The target is the endoribonuclease YbeY from Alphaproteobacteria. Its site spans strands, neighbouring loops and a helix, and mixes hydrophobic side chains with acidic ones.

Target sequence: MPPITPPLEIAVIRNADDWPDHFDALAEKAVLAALSGAKPKIKGAAEISVLLTDDAEQRELNAQYRGKDASTNVLSFPQIEPFDPVIGILGDITLARETLVREAEEQGTSLEDHFTHLVVHGFLHILGYDHLDEDEALEMEGLETQILAGLGIADPYAD

Starting minibinder, 82 residues: MSEEEKQAADTLEVIGEQMKKTLENAKKNGAEELAKAQEKAQKEFKENEAKLGNAEEAVALILKSRKAISTIRISLMLQLAR

Computed backbone of the complex, before any changes:
């Protein structure tokens, strides 16, 4: 039997028109790099959605699902329990364009590199990684740095 | 059953369960148009699943169904947020 199933498909959904077209491929590259670096157990074909949106929609989502009346850069909505095997629809990652643009300018990084970092960050949350205590934070940030280095992106946690 | 056929079957089962949860959520929250769209997608998925003759066809069905399912899920999330 030929191998015909990719391990993970990325569904990019655009709710804000100002995202340049190349961000679709960039999202796919970021997710696949994070999958390769995190090496979760894969049980079958899987999908993740990436919603390219704006501050207004992100604020609504943050208020409804996190109880915070503010926009935020990235939100993750897992459909699996932490560290479950990868199979089926894994969840959704949402990104707010205006916030990402502002943050990239403030940090002196390209929008593309900042976006890539936040998609990687969001995907690791989908898998179950968190930073609720120091040990978890060091593990997650170390993995992010390793994944980003493989993509040629500077360590976002460096001083 | 080959490993590929088992993976496809497991994936179809998970997707079917996720479609049921999405439909229940849409109905519970009174999202009538999204519930109708989900019911239609679920019926089409079940009809195509019943016609499958091999793992390659199962993979094609999974790929065809994914973006539509994710779009309905995102639309429901946004509708509930408003």
């Amino acid at each position: 039997m030929p191998p015909i199933t990719p391990p993970l498909e990325i569904a990019v959904i655009r709710n804000a028109d100002d995202w340049p077209d190349h961000f679709d491929a960039l999202a796919e590259k970021a997710v696949l790099a994070a999958l390769s670096g995190a090496k979760p157990k894969i049980k079958g074909a899987a999908e993740i959605s990436v919603l390219l949106t704006d501050d207004a929609e992100q604020r609504e989502l943050n208020a409804q699902y996190r109880g915070k009346d503010a926009s935020t850069n990235v939100l993750s909505f897992p459909q699996i329990e932490p560290f479950d095997p990868v199979i089926g629809i894994l969840g959704d990652i949402t990104l707010a364009r205006e916030t990402l643009v502002r943050e990239a300018e403030e940090q002196g990084t390209s929008l593309e590199d900042h976006f890539t970092h936040l998609v990687v960050h969001g995907f690791l949350h989908i898998l179950g990684y968190d930073h609720l205590d120091e040990d978890e934070a060091l593990e997650m940030e170390g993995l992010e740095t390793q994944i980003l280095a493989g993509l040629g992106i500077a360590d976002p946690y460096a001083d | 059953m080959s490993e590929e056929e088992k993976q496809a079957a497991d994936t179809l089962e998970v997707i079917g369960e996720q479609m049921k949860k999405t439909l229940e959520n849409a109905k519970k929250n009174g999202a009538e148009e999204l519930a109708k769209a989900q019911e239609k997608a679920q019926k089409e998925f079940k009809e195509n699943e019943a016609k499958l003759g091999n793992a390659e066809e199962a993979v094609a069905l999974i790929l065809k169904s994914r973006k539509a399912i994710s779009t309905i899920r995102i639309s429901l999330m946004l509708q509930l947020a408003r």

All structures and binding effects here come from computation, not experiment. Each mutant is compared with the parent sequence, the best design so far.

## Mutant 1: p.Glu4Trp

Binder Glu4, in helix 1, makes no lasting target contact. If we swap in p.Glu4Trp, does the binder hold on any differently?

Result: Not really; predicted binding is about the same, and the change is set aside. Trp4 rests against target Pro2 and Pro3, but these contacts apparently add little.

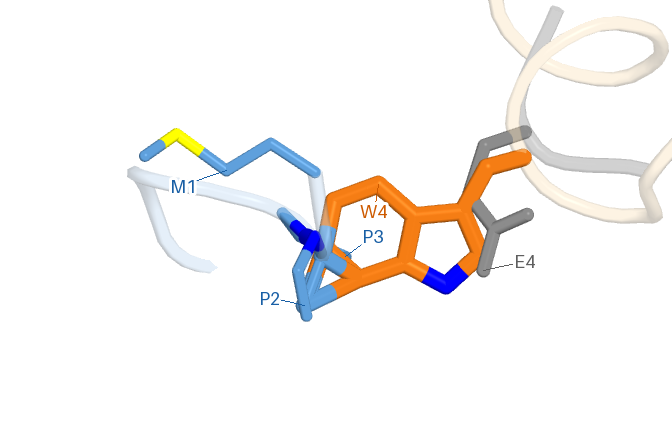
Binder p.Glu4Trp near target Met1, Pro2 and Pro3, with the old side chain gray, the new one orange and target residues blue. Each close-up shows one of several predicted models, with close polar atoms joined by dashes; the text goes by what most predictions agree on, which may be fewer bonds.

## Mutant 2: p.Met77Asn

Binder Met77, in helix 3, nestles against target Leu61, Tyr65 and Phe77, and its backbone hydrogen-bonds to Tyr65. After p.Met77Asn, does the binder attach better?

Result: No, it is predicted to attach less well. Asn77 touches only Tyr65, probably being too short and polar for this hydrophobic patch.

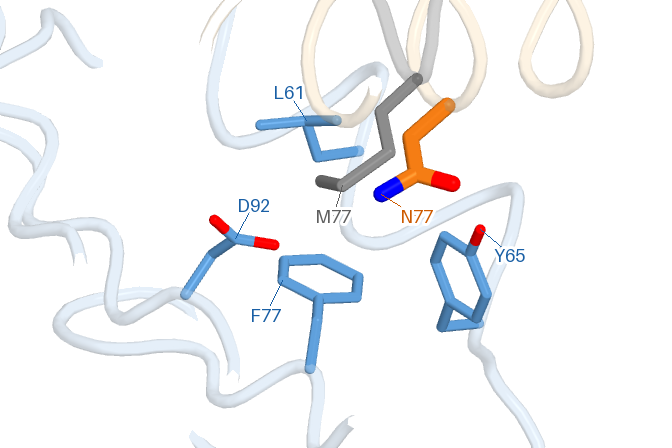
Binder p.Met77Asn with target Leu61, Tyr65 and Phe77.

## Mutant 3: p.Ala81Met

Binder Ala81, late in helix 3, sits against target Glu60, Leu61 and Gln64. What is p.Ala81Met likely to do to binding?

Result: It is predicted to diminish it greatly. No reliable bound arrangement emerges; methionine may need more room than the target helix allows.

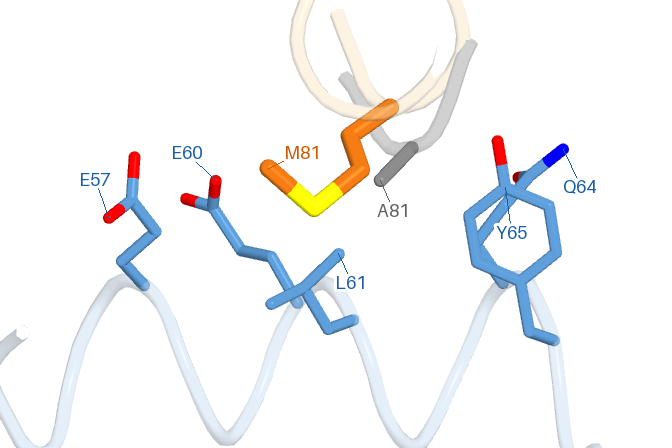
Binder p.Ala81Met with target Glu60, Leu61 and Gln64.

## Mutant 4: p.Leu80Arg

Binder Leu80, in helix 3, only grazes target Gln64 and Tyr65. Should p.Leu80Arg be considered a gain-of-binding change?

Result: No, it loses predicted binding. The mutant's placement is uncertain, and leucine's faint contacts do not explain the loss.

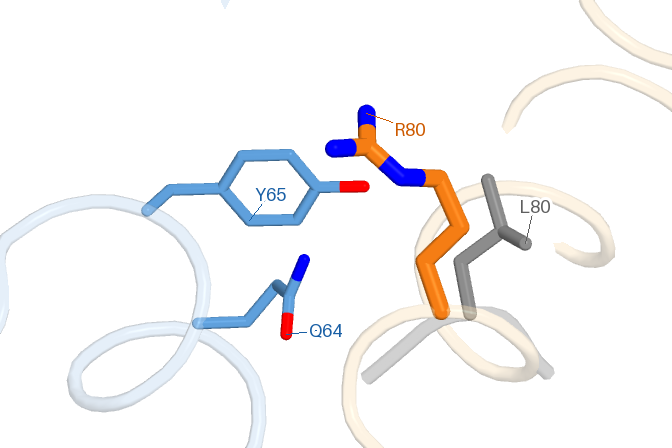
Binder p.Leu80Arg beside target Gln64 and Tyr65.

## Mutant 5: p.Thr11Phe

Binder Thr11, in helix 1, touches target Ala45 and Ile87 and hydrogen-bonds to the Ala45 backbone. With p.Thr11Phe, does the binder hold on any differently?

Result: Yes, its predicted hold weakens. The complex cannot be modelled with confidence, perhaps because the ring is too bulky beside these loops.

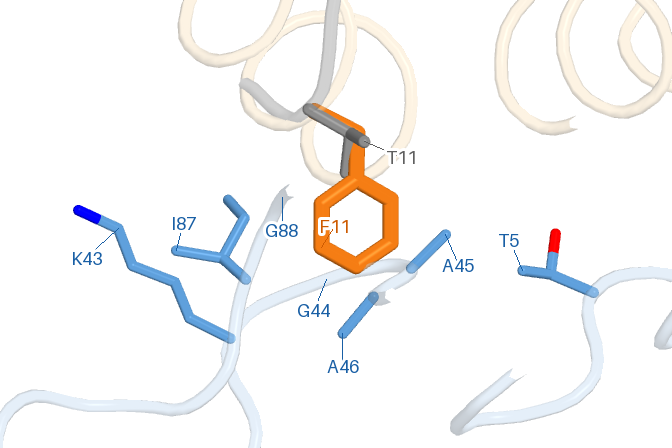
Binder p.Thr11Phe, overlaid on the parent's pose, with target Gly44, Ala45 and Ile87.

## Mutant 6: p.Arg82Leu

Arg82, the binder's terminal residue, forms salt bridges with target Glu57 and Glu60. Does the binder attach better after p.Arg82Leu?

Result: No, computed attachment is poorer, with no dependable pose. Leucine cannot pair with these acidic residues, which plausibly accounts for the drop.

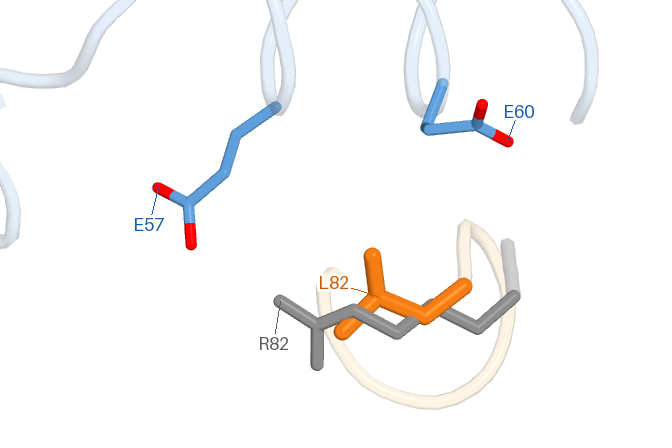
Binder p.Arg82Leu beside target Glu57 and Glu60.

## Mutant 7: p.Leu78Phe

Binder Leu78, in helix 3, lies against target Glu57 and Leu61. What is p.Leu78Phe likely to do to binding?

Result: It is predicted to enhance it, and the change enters the parent sequence. Phe78 keeps those neighbours and reaches target Leu51, suggesting that the ring fills hydrophobic space between helix and strand. The gain comes despite some lost packing elsewhere, including binder Ile74 against target Ile13.

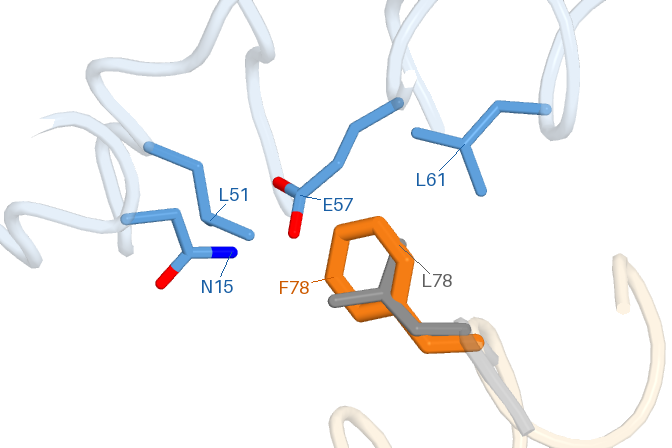
Binder p.Leu78Phe with target Leu51, Glu57 and Leu61.

## Mutant 8: p.Arg73Ile and p.Ala81Arg

In helix 3, binder Arg73 touches target Gln79 and forms a salt bridge with Asp92, while binder Ala81 meets target Glu60, Leu61 and Gln64. Do p.Arg73Ile and p.Ala81Arg together make a gain-of-binding mutant?

Result: No, predicted binding falls sharply. The binder shifts, Ile73 finds no stable partner, and Arg81 leans on target Tyr65. Lost charge pairing and crowding may both contribute, but this mutant cannot separate them.

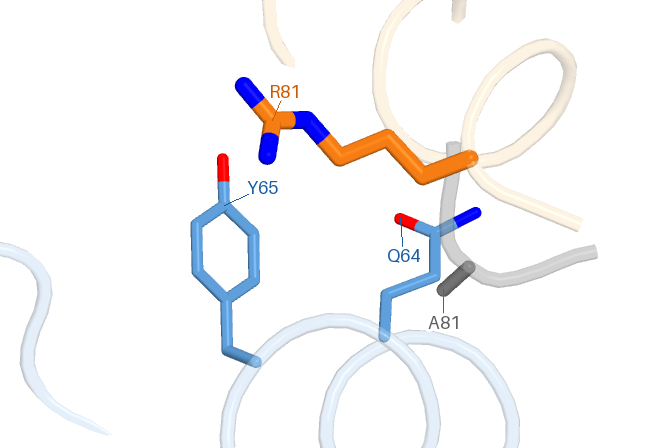
Binder p.Ala81Arg near target Gln64 and Tyr65, with the parent overlaid on the new pose.

## Mutant 9: p.Arg66Lys

Binder Arg66, in helix 3, forms salt bridges with target Glu9 and Glu47 and hydrogen-bonds to the Ala46 backbone. If we swap in p.Arg66Lys, does the hold differ?

Result: Yes, the modelled hold loosens. Lys66 still pairs with Glu9 and touches Glu47, but the Glu47 salt bridge and the backbone bond disappear. Positive charge alone seems insufficient; arginine's broad, flat end may matter.

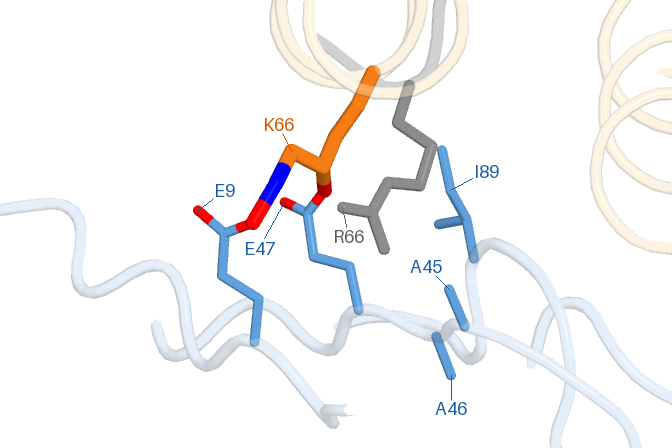
Binder p.Arg66Lys with target Glu9, Ala46 and Glu47.

## Mutant 10: p.Met77Ala

Binder Met77 now contacts target Leu61, Tyr65, Phe77 and Asp92. After p.Met77Ala, does the binder attach better than before?

Result: No, it is expected to attach far less well, and its position is unresolved. As with asparagine, shortening the side chain probably leaves the hydrophobic patch unfilled.

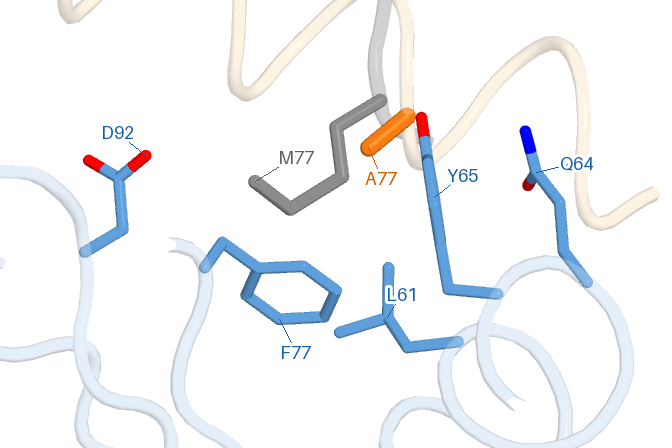
Binder p.Met77Ala with target Leu61, Tyr65, Phe77 and Asp92.

## Mutant 11: p.Ala81Tyr

Binder Ala81 faces the target helix at Glu60, Leu61 and Gln64. What is the likely effect of p.Ala81Tyr?

Result: Binding is predicted to diminish greatly. No convincing complex forms, and the ring, like methionine, probably crowds the helix.

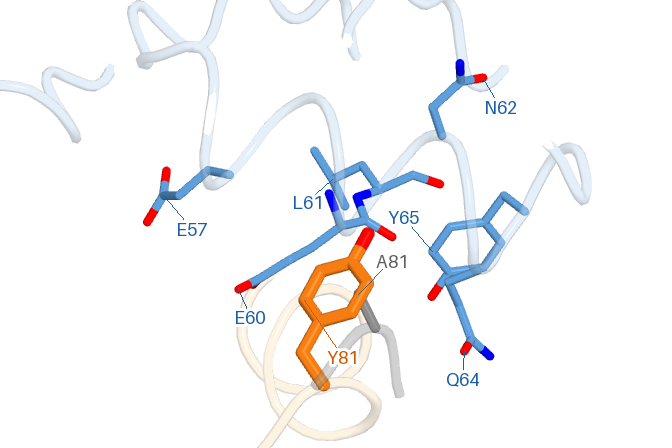
Binder p.Ala81Tyr with target Glu60, Leu61, Gln64 and Tyr65.

## Mutant 12: p.Arg73Pro

Binder Arg73 lies along target Gln79 and pairs with Asp92. Should p.Arg73Pro count as a gain-of-binding change?

Result: No, the computed loss is large, leaving no trustworthy placement. Proline cannot form the salt bridge and, lacking a backbone amide hydrogen, may also distort helix 3.

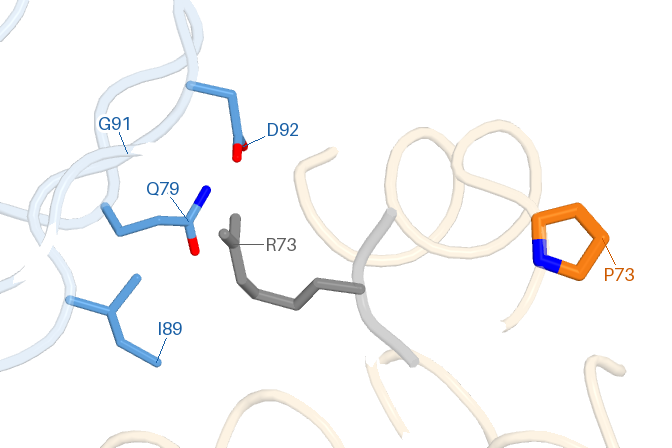
Binder p.Arg73Pro, overlaid on the parent's pose, with target Gln79 and Asp92.

## Mutant 13: p.Glu4Trp and p.Thr11Val

Binder Glu4 has no regular partner, while Thr11 touches target Ala45 and Ile87 and bonds to the Ala45 backbone. With p.Glu4Trp and p.Thr11Val, does the binder hold on differently?

Result: Yes, it is predicted to hold on better, and both changes join the parent sequence. Val11 gives up the hydrogen bond but fits against target Gly44, Ala45 and Ile87. Trp4 just brushes target Ile4, whose backbone gains a hydrogen bond from binder Gln7. Valine, threonine-sized but nonpolar, may suit these loops. Although p.Glu4Trp alone is neutral in an earlier parent, valine is never tried alone, so the credit stays with the pair.

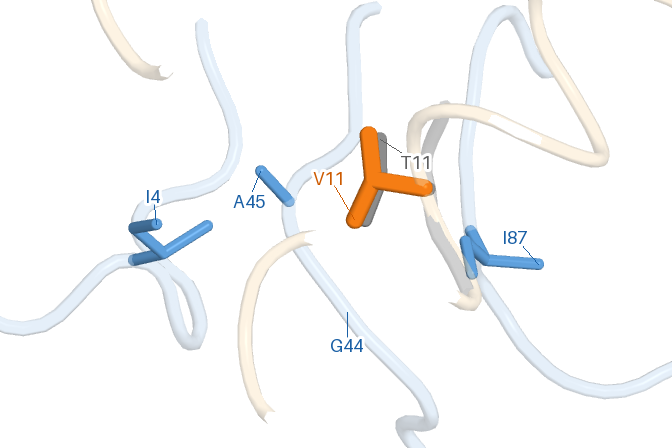
Binder p.Thr11Val with target Gly44, Ala45 and Ile87.

## Mutant 14: p.Arg66Phe

Binder Arg66 pairs with target Glu9 and Glu47, bonds to the Ala46 backbone and touches Ile89. What is p.Arg66Phe likely to do to binding?

Result: It is predicted to enhance it greatly, and this mutant becomes the parent sequence. Phe66 lies across target Ala45, Ala46, Glu47, Gly88 and Ile89. Broad packing by a flat ring apparently outweighs the lost polar bonds, which also fits the poorer showing of slender lysine.

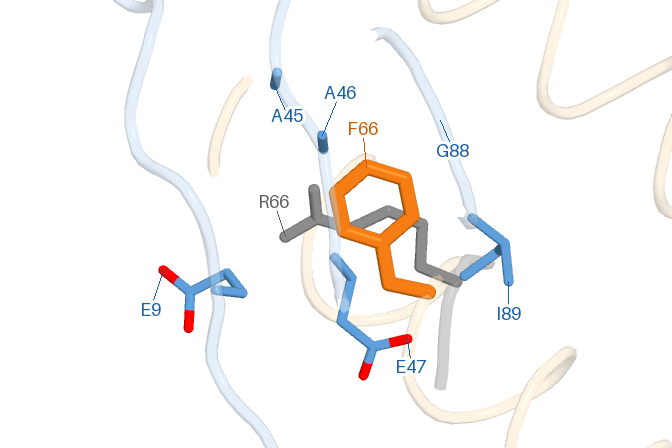
Binder p.Arg66Phe with target Ala45, Ala46, Glu47, Gly88 and Ile89.

## Mutant 15: p.Gln7Glu

Binder Gln7, in helix 1, touches target Pro3 and Ile4 and hydrogen-bonds to the Ile4 backbone. Does the binder attach better after p.Gln7Glu?

Result: No, predicted attachment is about as before, so Gln7 stays. The similarly shaped Glu7 loses Pro3 but keeps the packing and bond to Ile4, which seems to be enough.

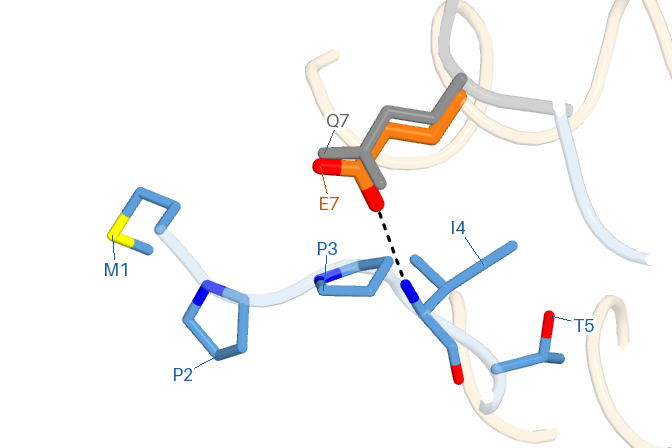
Binder p.Gln7Glu with target Pro3, Ile4 and Thr5.

## Mutant 16: p.Ala81Arg

Binder Ala81 still rests on target Glu60, Leu61 and Gln64. Should p.Ala81Arg by itself be considered a gain-of-binding change?

Result: No, it loses predicted binding. Arg81 makes no persistent contact, and binder Met77 loses its backbone bond to target Tyr65. A long side chain again appears to fit poorly, even with acidic residues nearby.

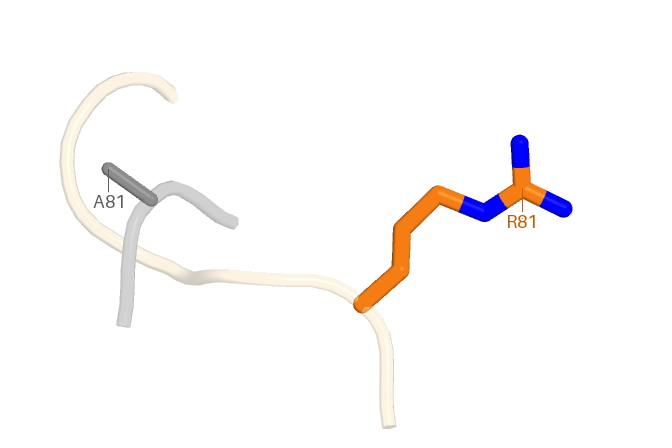
Binder p.Ala81Arg, with the parent overlaid on the new pose and no target residue close enough to draw.

## What the predictions favor

The best design is mutant 14, which carries p.Glu4Trp, p.Thr11Val, p.Arg66Phe and p.Leu78Phe. It is predicted to bind far better than the start, with a confidently modelled interface.

Final sequence: MSEWEKQAADVLEVIGEQMKKTLENAKKNGAEELAKAQEKAQKEFKENEAKLGNAEEAVALILKSFKAISTIRISLMFQLAR

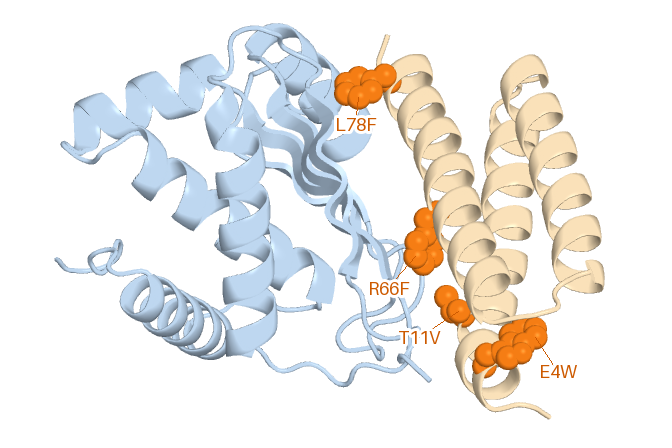
The final complex, with the target pale blue, the binder pale orange and side chains that differ from the start as orange spheres.

Binder helix 3 carries much of the interface. The predictions favor phenylalanine at 66, over target Ala45 to Glu47 and Ile89, and at 78, reaching target Leu51. They also favor a long hydrophobic methionine at 77, arginine at 73 opposite target Asp92, and little alanine at 81. In helix 1 they favor compact valine at 11, tested together with Trp4, while position 7 accepts glutamine or glutamate.

The predictions argue against bulk at binder positions 11 and 81, short side chains at 77, lysine at 66, proline at 73 and arginine at 80. They also disfavor leucine in place of Arg82, although that arginine's starting salt bridges are not among the final design's contacts.